Engineering an antibody Fv against a NIPSNAP family protein

The surface covered by this antibody Fv, on a NIPSNAP family protein from Streptomyces syringium, centered on a loop bearing a phenylalanine, a glycine, an arginine and a histidine. Helices on either side contributed both acidic and basic side chains, and a neighboring strand added a tyrosine and another arginine. Binding was never measured, and every structure and effect described here came from a computational prediction.

The target sequence was: MITCVVEYTINPDRIEAFERFAERWMALVDTHGGEHHGYFLPSEGASDKALALFSFPSLAAYEEYRTLFGRHPDFVEADRIRDDSGCVLRYERTFMRPLLPRRR

The starting Fv was: VH: QVQLQESGAELMKPGASVKLSCKTSGYTSTNYFMEWLKQRPGHGLEWVGEIFIKEGIIKYNEKFKGRATFTADTSSNMAYMQLSSLTTEDSAIYYCAREELPGGARIEYWGQGTSVTVSS VL: DIVMTQSPSSLSVSAGEKVTLSCKSSQSLYSFQAEKNYLAWYQQKPGQAPKLLIYGASNRYSGVPDRFTGSGSGTDFTLTISSVQAEDLAVYYCQNLRRPPLTFGAGTKLELK

Here is the predicted structure of the unmutated complex.
């Protein structure tokens, strides 16, 4: 299991578009072999930072999933929301090993 | 090896409908787009639309405004394009072609083309 | 729609010459998420279906001679043939695969003197 941590710098004036992009992307991850853990939006502190976390069984599974970017119709439509609005200014991806709370 | 075989030439009258077929031979997954393209003599290539075979998701070029219909039968490795309300402007060679995922961003396998002639 | 503009429309050259074909898109073909350009080049000889030459702007397809080189990114793309041979006589198309409709350029016709 590997978790992708995405750190966004967003345009705060385009937060509504970012939310629409995020909602679509969460569904896409969940339906294409991943598990999305949610988007975390500005509340207190910096107005232009957001975080997203999602997991795949392996980095190889993630690489196969990313082949849908740019051509799968639902990914193209979600990507259009981000690109046309300019809601994402930059991002960084970091792949991490999850250490989750124990189940009782 | 993946190969696409298209149906034979069609002679049609204005107002009729035509249904073109495209058979894939060779081992393949369903993780691909079947693309449909039109080429009139002396003109370039025009995208008619595509069907993502794995999920059945279809996109049409607006120029074909509900006149084009794509279907597929994955059990027989067949894809179809029906074009209705034909005019002389529809006279062209029509190609089926495959864009594979993964790999993507390229139309890798092409049929030989089907000539459609619409005349009164 | 993404408009693809190719230049020149035709070109007449001698065997062995270097040629450069231009393709420009009205919108960027670079996908931020996929980290690649969604641009392909095709060769079409008379009476034949198009054949893939270059994908992702710069990757030669299997079996394509190394005299064919794709370059560029975003909105400006180039196909270079380093030493034109007789069998290269064809029409060359670029195609947007970034967003439907997956539009083609009008083509560049390459002729040998």
């Amino acid at each position: 299991m590997i978790t992708c941590v995405v750190e966004y710098t967003i345009n705060p004036d385009r937060i509504e578009a970012f939310e629409r992009f995020a909602e679509r992307w969460m569904a896409l991850v969940d339906t294409h072999g991943g598990e999305h853990h949610g988007y975390f939006l500005p509340s207190e502190g910096a107005s232009d930072k957001a975080l997203a976390l999602f997991s795949f069984p392996s980095l190889a599974a993630y690489e196969e999933y990313r082949t849908l970017f740019g051509r799968h119709p639902d990914f193209v439509e979600a990507d259009r929301i981000r690109d046309d609005s300019g809601c994402v200014l930059r991002y960084e991806r970091t792949f991490m090993r999850p250490l989750l709370p124990r189940r009782r | 090896q993946v190969q696409l075989q298209e149906s034979g030439a069609e002679l049609m009258k204005p107002g009729a409908s035509v249904k073109l077929s495209c058979k894939t031979s060779g081992y393949t997954s369903t993780n691909y787009f079947m693309e449909w393209l039109k080429q009139r003599p002396g003109h370039g290539l025009e995208w008619v639309g595509e069907i993502f075979i794995k999920e059945g998701i279809i996109k049409y070029n607006e120029k074909f405004k509900g006149r084009a219909t794509f279907t597929a039968d994955t059990s027989s490795n067949m894809a179809y394009m029906q074009l209705s309300s034909l005019t002389t402007e529809d006279s062209a060679i029509y190609y089926c072609a495959r864009e594979e995922l993964p790999g993507g961003a390229r139309i890798e396998y092409w049929g030989q083309g089907t000539s459609v002639t619409v005349s009164s | 729609d993404i408009v693809m503009t190719q230049s020149p429309s035709s070109l007449s050259v001698s065997a062995g010459e270097k040629v450069t074909l231009s393709c420009k898109s009205s919108q960027s073909l670079y996908s931020f998420q996929a980290e690649k350009n969604y641009l392909a080049w095709y060769q079409q000889k008379p009476g034949q279906a198009p054949k893939l030459l270059i994908y992702g702007a710069s990757n030669r397809y299997s079996g394509v001679p190394d005299r064919f080189t794709g370059s560029g990114s975003g909105t400006d793309f180039t196909l270079t043939i380093s030493s034109v041979q007789a069998e290269d006589l064809a029409v060359y198309y670029c195609q947007n695969l970034r967003r439907p409709p997956l539009t083609f350029g009008a083509g560049t016709k390459l002729e040998l003197k």

Residues were numbered sequentially along each chain, rather than by an antibody numbering scheme, and binder residues are marked VH or VL. Each mutant was compared with the parent, meaning the best design up to that point.

In the starting model, target R71 formed salt bridges with VH E35, VH E50 and VH E99, while VH F33, VL Y38 and VL L102 packed around it. CDR-H2 lay against target H72 and P73. CDR-L1 reached across target F69 to Y91 and R93, and two arginines in CDR-L3 faced target D79, D83 and D84.

(1) The first mutant was VH F52->R + VL L97->V. The phenylalanine had rested against target H72, whereas the leucine had only grazed target G70 and R71. The pair ranked worse than the parent, and the model could not place the Fv with confidence. Exchanging a ring for a flexible, charged side chain may have removed useful packing on the histidine, but the effects of the two substitutions could not be separated.

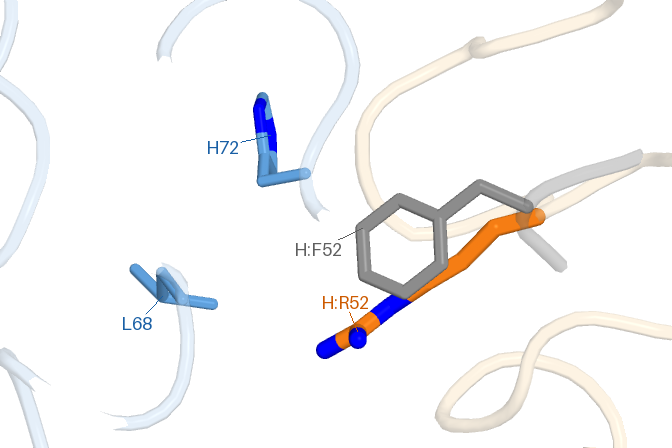
VH F52->R is overlaid on the parent's pose near target L68 and H72, with the old side chain in gray, the new one in orange and target residues in blue. Only one of the repeated predictions is pictured each time, with dashes for its possible hydrogen bonds; some don't hold up in repeat predictions, and the text doesn't count them.

(2) VL Y38->W enlarged a tyrosine that hydrogen-bonded to the backbone of target F69 and lay against G70 and R71. The calculation disfavored it. No reliable binding geometry emerged, so the explanation rested on chemistry: tryptophan lacks the phenolic hydroxyl, and its larger ring may have fitted poorly so close to the target backbone.

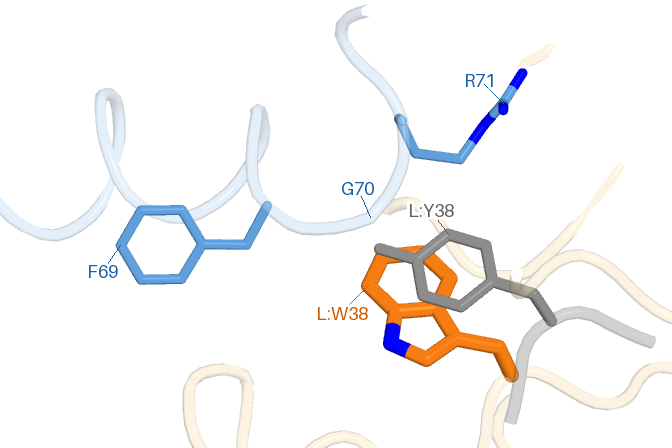
VL Y38->W is shown beside target F69, G70 and R71.

(3) VH E99->Q replaced a CDR-H3 glutamate that both packed against target R71 and formed a salt bridge with it. This substitution was predicted to diminish binding, and the complex was too uncertain for new contacts to be assigned. Because glutamine has nearly the shape of glutamate without the charge, the result suggested that the charge mattered, even with two other glutamates around the same arginine.

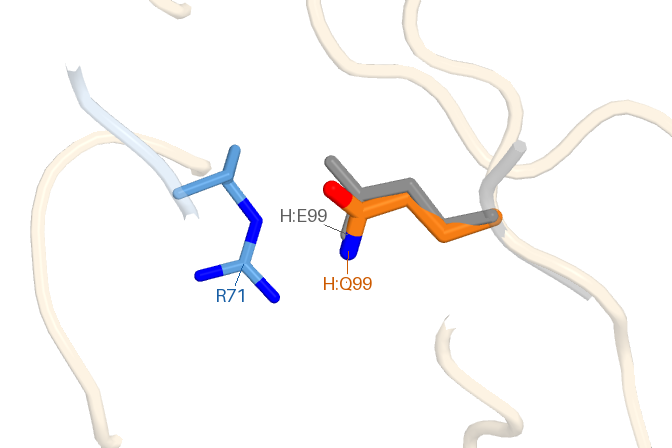
VH E99->Q is overlaid on the parent's pose next to target R71.

(4) In VL Y38->H + VL L102->E, both original residues touched target R71, and the tyrosine also bonded to the target backbone at F69. By the model, this mutant was less likely to bind. Its position on the target was unresolved. Histidine may have been too short to preserve the hydrogen bond, or a further carboxylate may have been costly to bury where leucine had supplied nonpolar contact.

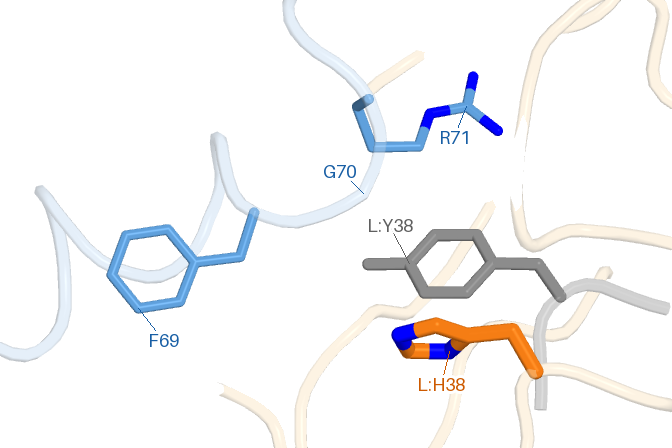
VL Y38->H is shown with target F69, G70 and R71.

(5) VL Y38->D + VL L97->W changed two neighbors of target G70 and R71, the closely packed tyrosine and the more peripheral leucine. The combination ranked worse and yielded no dependable structure of the complex. Aspartate would have given up the ring's reach and surface, and a bulky tryptophan nearby either failed to compensate or added a penalty of its own.

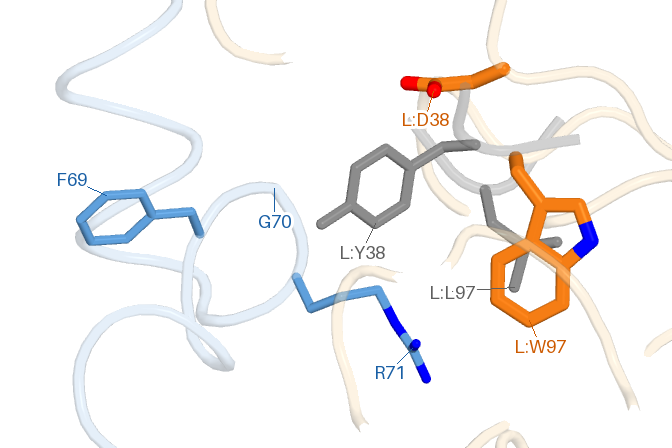
VL Y38->D + VL L97->W is shown around target F69, G70 and R71.

(6) VL Y38->K put a flexible cation in place of the ring that lay along target F69, G70 and R71. Binding was predicted to diminish, again without a well-defined pose. Repulsion from target R71 was possible, but aromatic, acidic and basic replacements had now all appeared in disfavored mutants. The simpler inference was that this pose relied on tyrosine's particular combination of ring and hydroxyl.

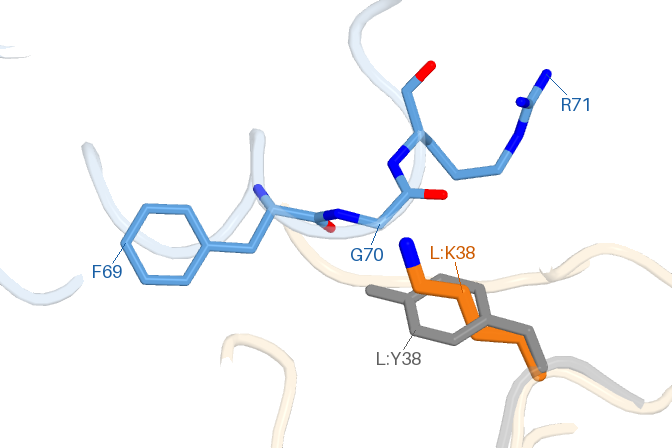
VL Y38->K is overlaid on the parent's pose beside target F69, G70 and R71.

(7) VH E99->L + VL F32->M altered two separate patches. The glutamate had paired with target R71, and the phenylalanine had packed against target Y91 while bonding to it through its own backbone. The mutant was disfavored by the calculation, and its contacts could not be read reliably. Loss of the salt bridge was a plausible cause in view of mutant 3, although the methionine's share remained unknown.

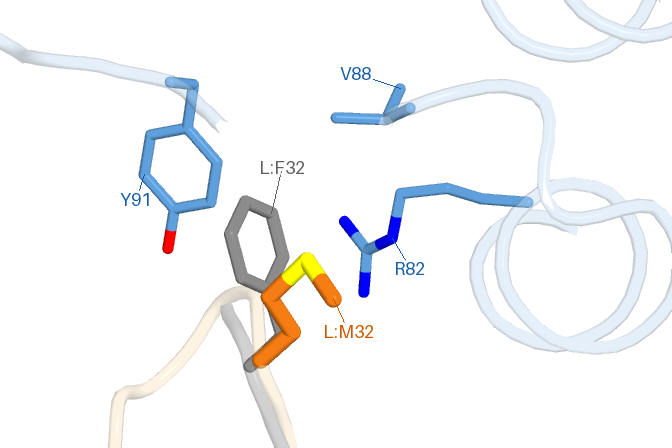
VL F32->M is shown near target R82, V88 and Y91.

(8) VH F52->Y + VH E99->R added a hydroxyl to the ring beside target H72 and reversed the charge of a partner of target R71. The model judged this Fv less likely to bind and found no convincing placement for it. An arginine facing another arginine probably turned attraction into repulsion, but the tyrosine was not examined separately.

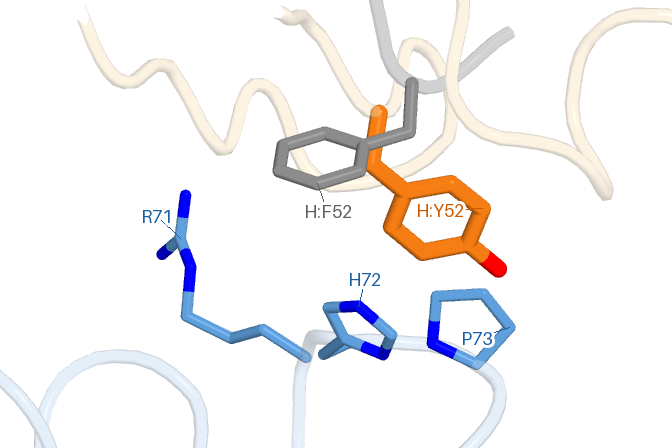
VH F52->Y is shown with target R71, H72 and P73.

(9) VH E99->D + VL F32->L shortened the acid paired with target R71 and replaced the ring against target Y91 with an aliphatic group. It ranked worse, with an uncertain pose, so the starting Fv remained the parent. Retaining the negative charge was not sufficient in this combination. Aspartate may have fallen short of the arginine, or leucine may have suited the strand less well.

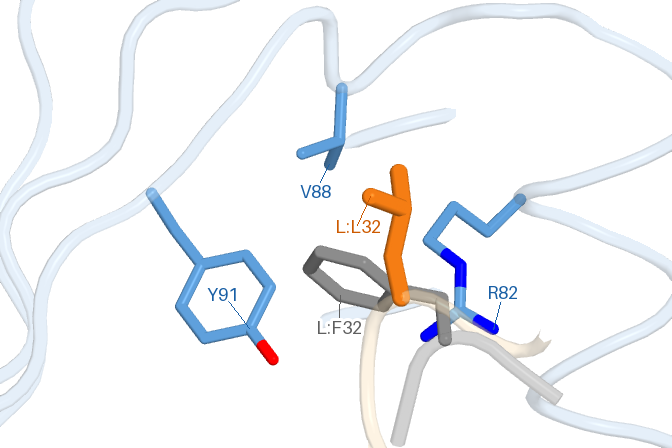
VL F32->L is shown near target R82, V88 and Y91.

(10) VH P102->R replaced a CDR-H3 proline that rested on target T67. This substitution was predicted to boost binding, and the mutant became the parent. The arginine formed a salt bridge with target E64, which probably explained the gain, since proline offered that acid no partner. Elsewhere, VH N31 gained a hydrogen bond to target E64, VH K59 met target P73, and VH L101 met target R71. A close approach of like charges between VH E55 and target D74 disappeared, as did the salt bridge from VL R99 to target D84.

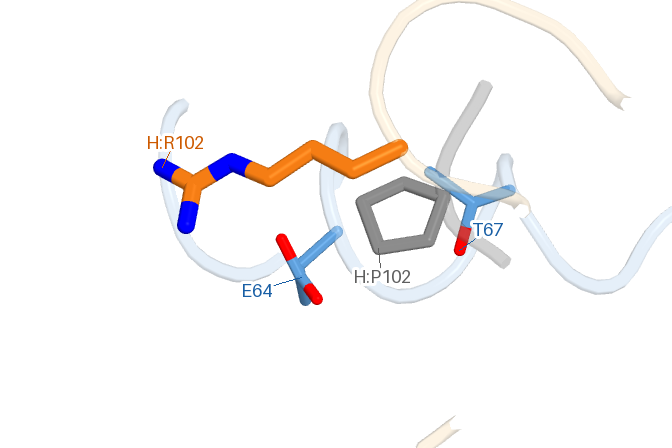
VH P102->R is shown beside target E64 and T67.

(11) VH L101->R introduced an arginine at the adjacent position, where leucine lay against target T67 and R71. The calculation disfavored the change and gave no trustworthy pose. Whereas VH R102 could reach an acid, this side chain would have sat beside target R71, where an additional positive charge was probably costly.

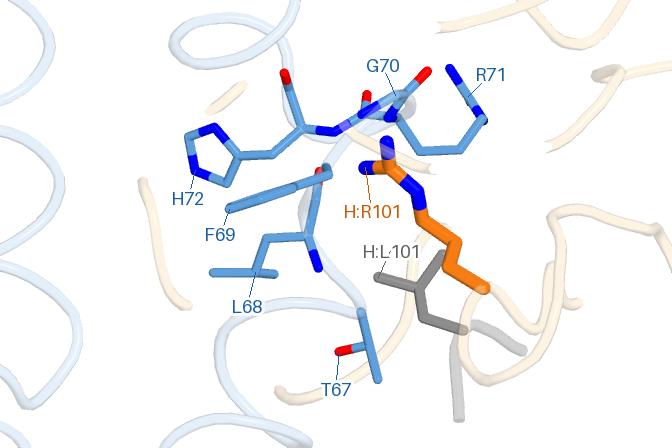
VH L101->R is overlaid on the parent's pose along target residues T67 to H72.

(12) Next came VL F32->Q + VL R99->Y. In this parent the phenylalanine only brushed target R82 and Y91, while the arginine paired with target D83 but also pressed against the like-charged R80. The mutant ranked better, and both substitutions were carried forward. VL Q32 packed against target D83 and made a backbone hydrogen bond with Y91, and VL Y99 lay on target V76 and R80. VL S31 also gained a hydrogen bond to target D79, although VL L102 lost contact with target R71. Tyrosine may have relieved repulsion while preserving packing, and glutamine may have suited its polar surroundings, but neither could be credited alone.

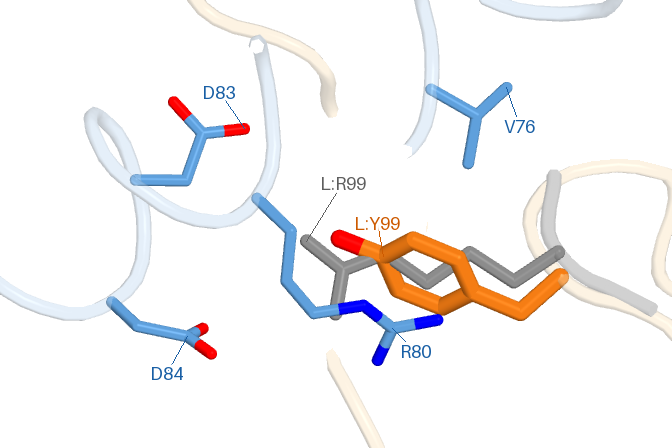
VL R99->Y is shown with target V76, R80, D83 and D84.

(13) VH F33->R + VH E55->Y replaced a ring that covered target R71 and P73 and a glutamate that hydrogen-bonded to target H32 and H72. By the model, the resulting Fv was far less likely to bind. The pose shifted, with VH R33 bonding to the backbone of target R71 while approaching its positive charge. VH Y55 packed against target P73 and D74 and bonded to the latter, and VH N31 lost its bond to target E64. Repulsion and the loss of established contacts probably outweighed the new hydrogen bonds.

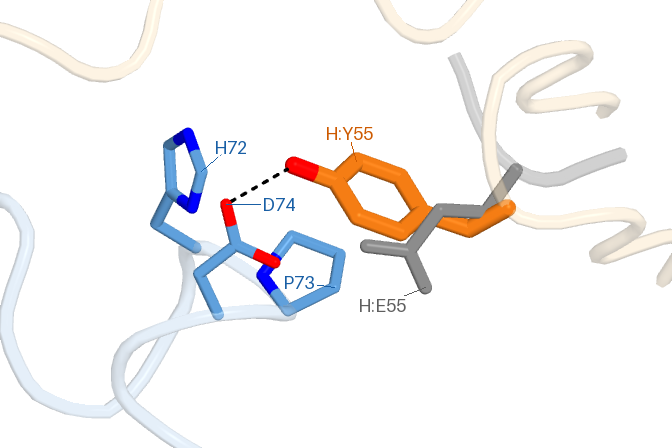
VH E55->Y is shown near target H72, P73 and D74, with the parent overlaid on the mutant's pose.

(14) VH L101->R was made again, now in the parent from mutant 12, where the leucine touched target R71. It ranked far worse. This time the arginine could be located, hydrogen-bonded to the backbone of target T67 and packed against T67 and R71. Those contacts did not explain the large decline, although an electrostatic cost remained plausible.

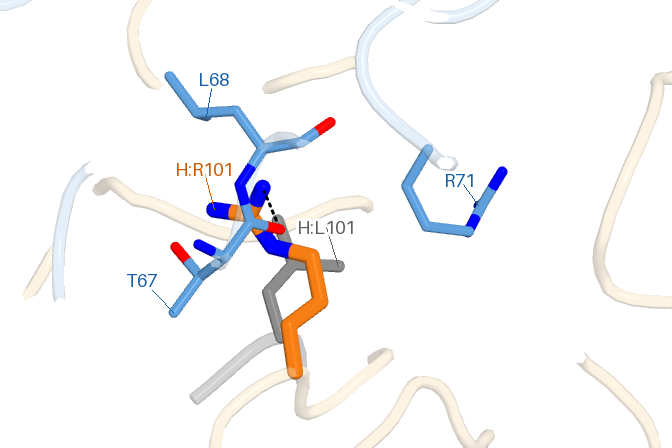
VH L101->R is shown with target T67, L68 and R71.

(15) VL R98->W exchanged a CDR-L3 arginine that formed salt bridges with both target D79 and D83. Binding was predicted to diminish sharply, and the model no longer settled on a clear complex. A bulky, neutral indole could replace neither ion pair, which suggested that this parent depended on a positive charge opposite the two aspartates.

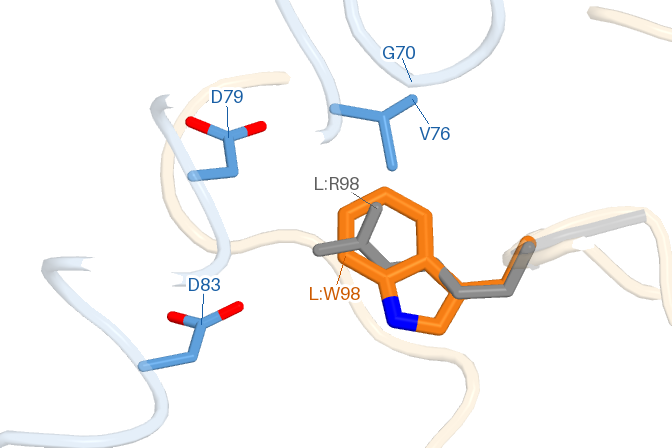
VL R98->W is shown near target G70, V76, D79 and D83.

(16) VH L101->R + VL K36->E combined replacement of the leucine on target R71 with reversal of a CDR-L1 charge that had no consistent target contact. The calculation favored the pair, which became the parent. In a shifted pose, VL E36 formed a salt bridge with target R66. VH R101 bonded to the target backbone at T67 and F69, although it lay near the like charge of target R71. VH K54 gained a salt bridge with target E64, while VH F52 and VH E55 lost contacts with target H72 and lay against L68. Since mutant 14 differed only by lacking VL K36->E, that substitution accounted for the reversal, perhaps by stabilizing an orientation that accommodated the arginine. Whether the arginine itself helped was unknown, because the glutamate was never tested alone.

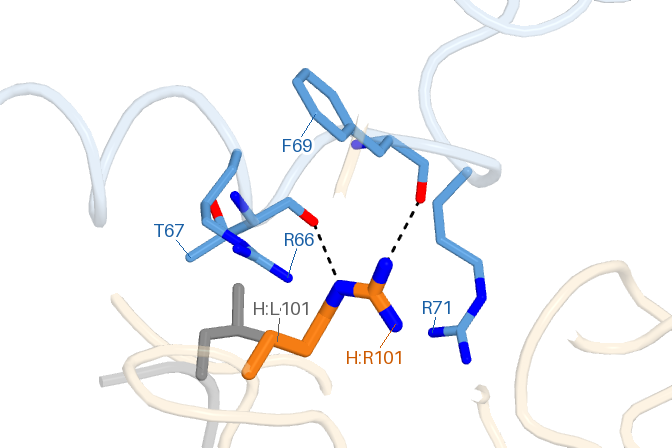
VH L101->R is shown with target R66, T67, F69 and R71, with the parent overlaid on the mutant's pose.

(17) VH F33->W + VL Y38->Q enlarged a ring on target R71 and replaced a tyrosine that now only skimmed target R66 and F69. The mutant was strongly disfavored by the calculation. VH W33 still lay against target R71, but VL Q38 found no stable partner, and the Fv shifted. VH K54 lost its salt bridge with target E64 and VH G103 its backbone bond to target E63, despite new hydrogen bonds from VH S29 to target E64 and VH E55 to target H72. Either the added bulk or the missing tyrosine could have disturbed the fit.

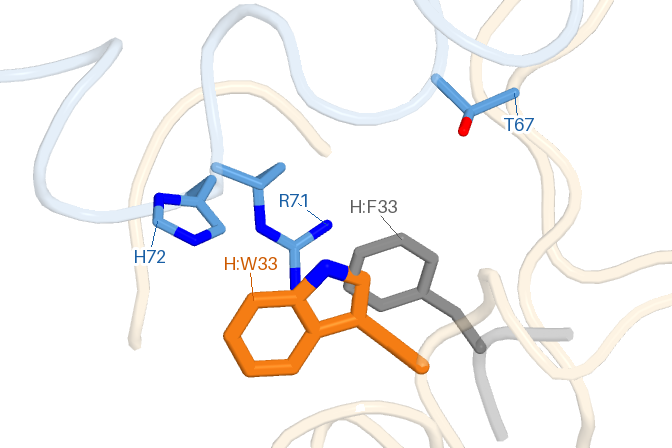
VH F33->W is shown beside target T67, R71 and H72.

The best design was therefore mutant 16, which carried VH L101->R + VH P102->R + VL F32->Q + VL K36->E + VL R99->Y. It ranked far better than the starting Fv, and its interface was predicted with moderate confidence.

Its sequence was: VH: QVQLQESGAELMKPGASVKLSCKTSGYTSTNYFMEWLKQRPGHGLEWVGEIFIKEGIIKYNEKFKGRATFTADTSSNMAYMQLSSLTTEDSAIYYCAREERRGGARIEYWGQGTSVTVSS VL: DIVMTQSPSSLSVSAGEKVTLSCKSSQSLYSQQAEENYLAWYQQKPGQAPKLLIYGASNRYSGVPDRFTGSGSGTDFTLTISSVQAEDLAVYYCQNLRYPPLTFGAGTKLELK

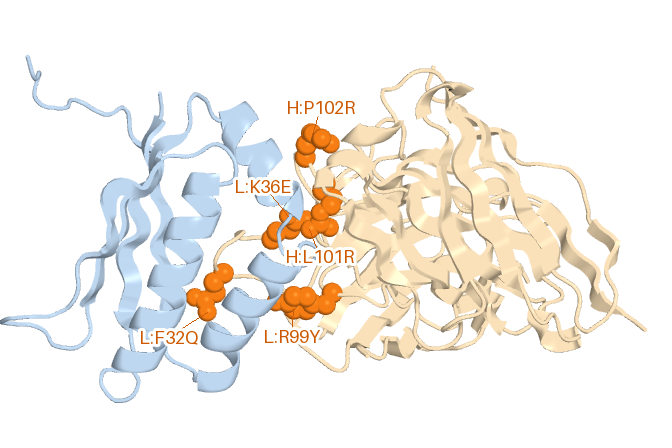
The whole final complex is shown with the target in pale blue, the Fv in pale orange and the side chains that differ from the start as orange spheres.

The predictions favored a binder that enclosed target R71 with glutamates at VH 35, 50 and 99 and a phenylalanine at VH 33. Of those acids, only VH E99 was varied, and every mutant that replaced it ranked worse. Around this center, the model preferred complementary charges, with arginine at VH 102 facing target E64 and glutamate at VL 36 facing target R66. Glutamine at VL 32 and tyrosine at VL 99 were favored as a pair, and they finished hydrogen-bonded to the target Y91 backbone and to target D79, respectively.

The calculations also supported keeping tyrosine at VL 38 and arginine at VL 98, although the final pose retained neither the tyrosine's hydrogen bond nor the arginine's salt bridges. The changes to avoid, by the model, were removing negative charge, enlarging aromatic rings and adding positive charge around target R71, though several of these were tested only in pairs. Arginine at VH 101 was the exception, and it was accepted only together with glutamate at VL 36.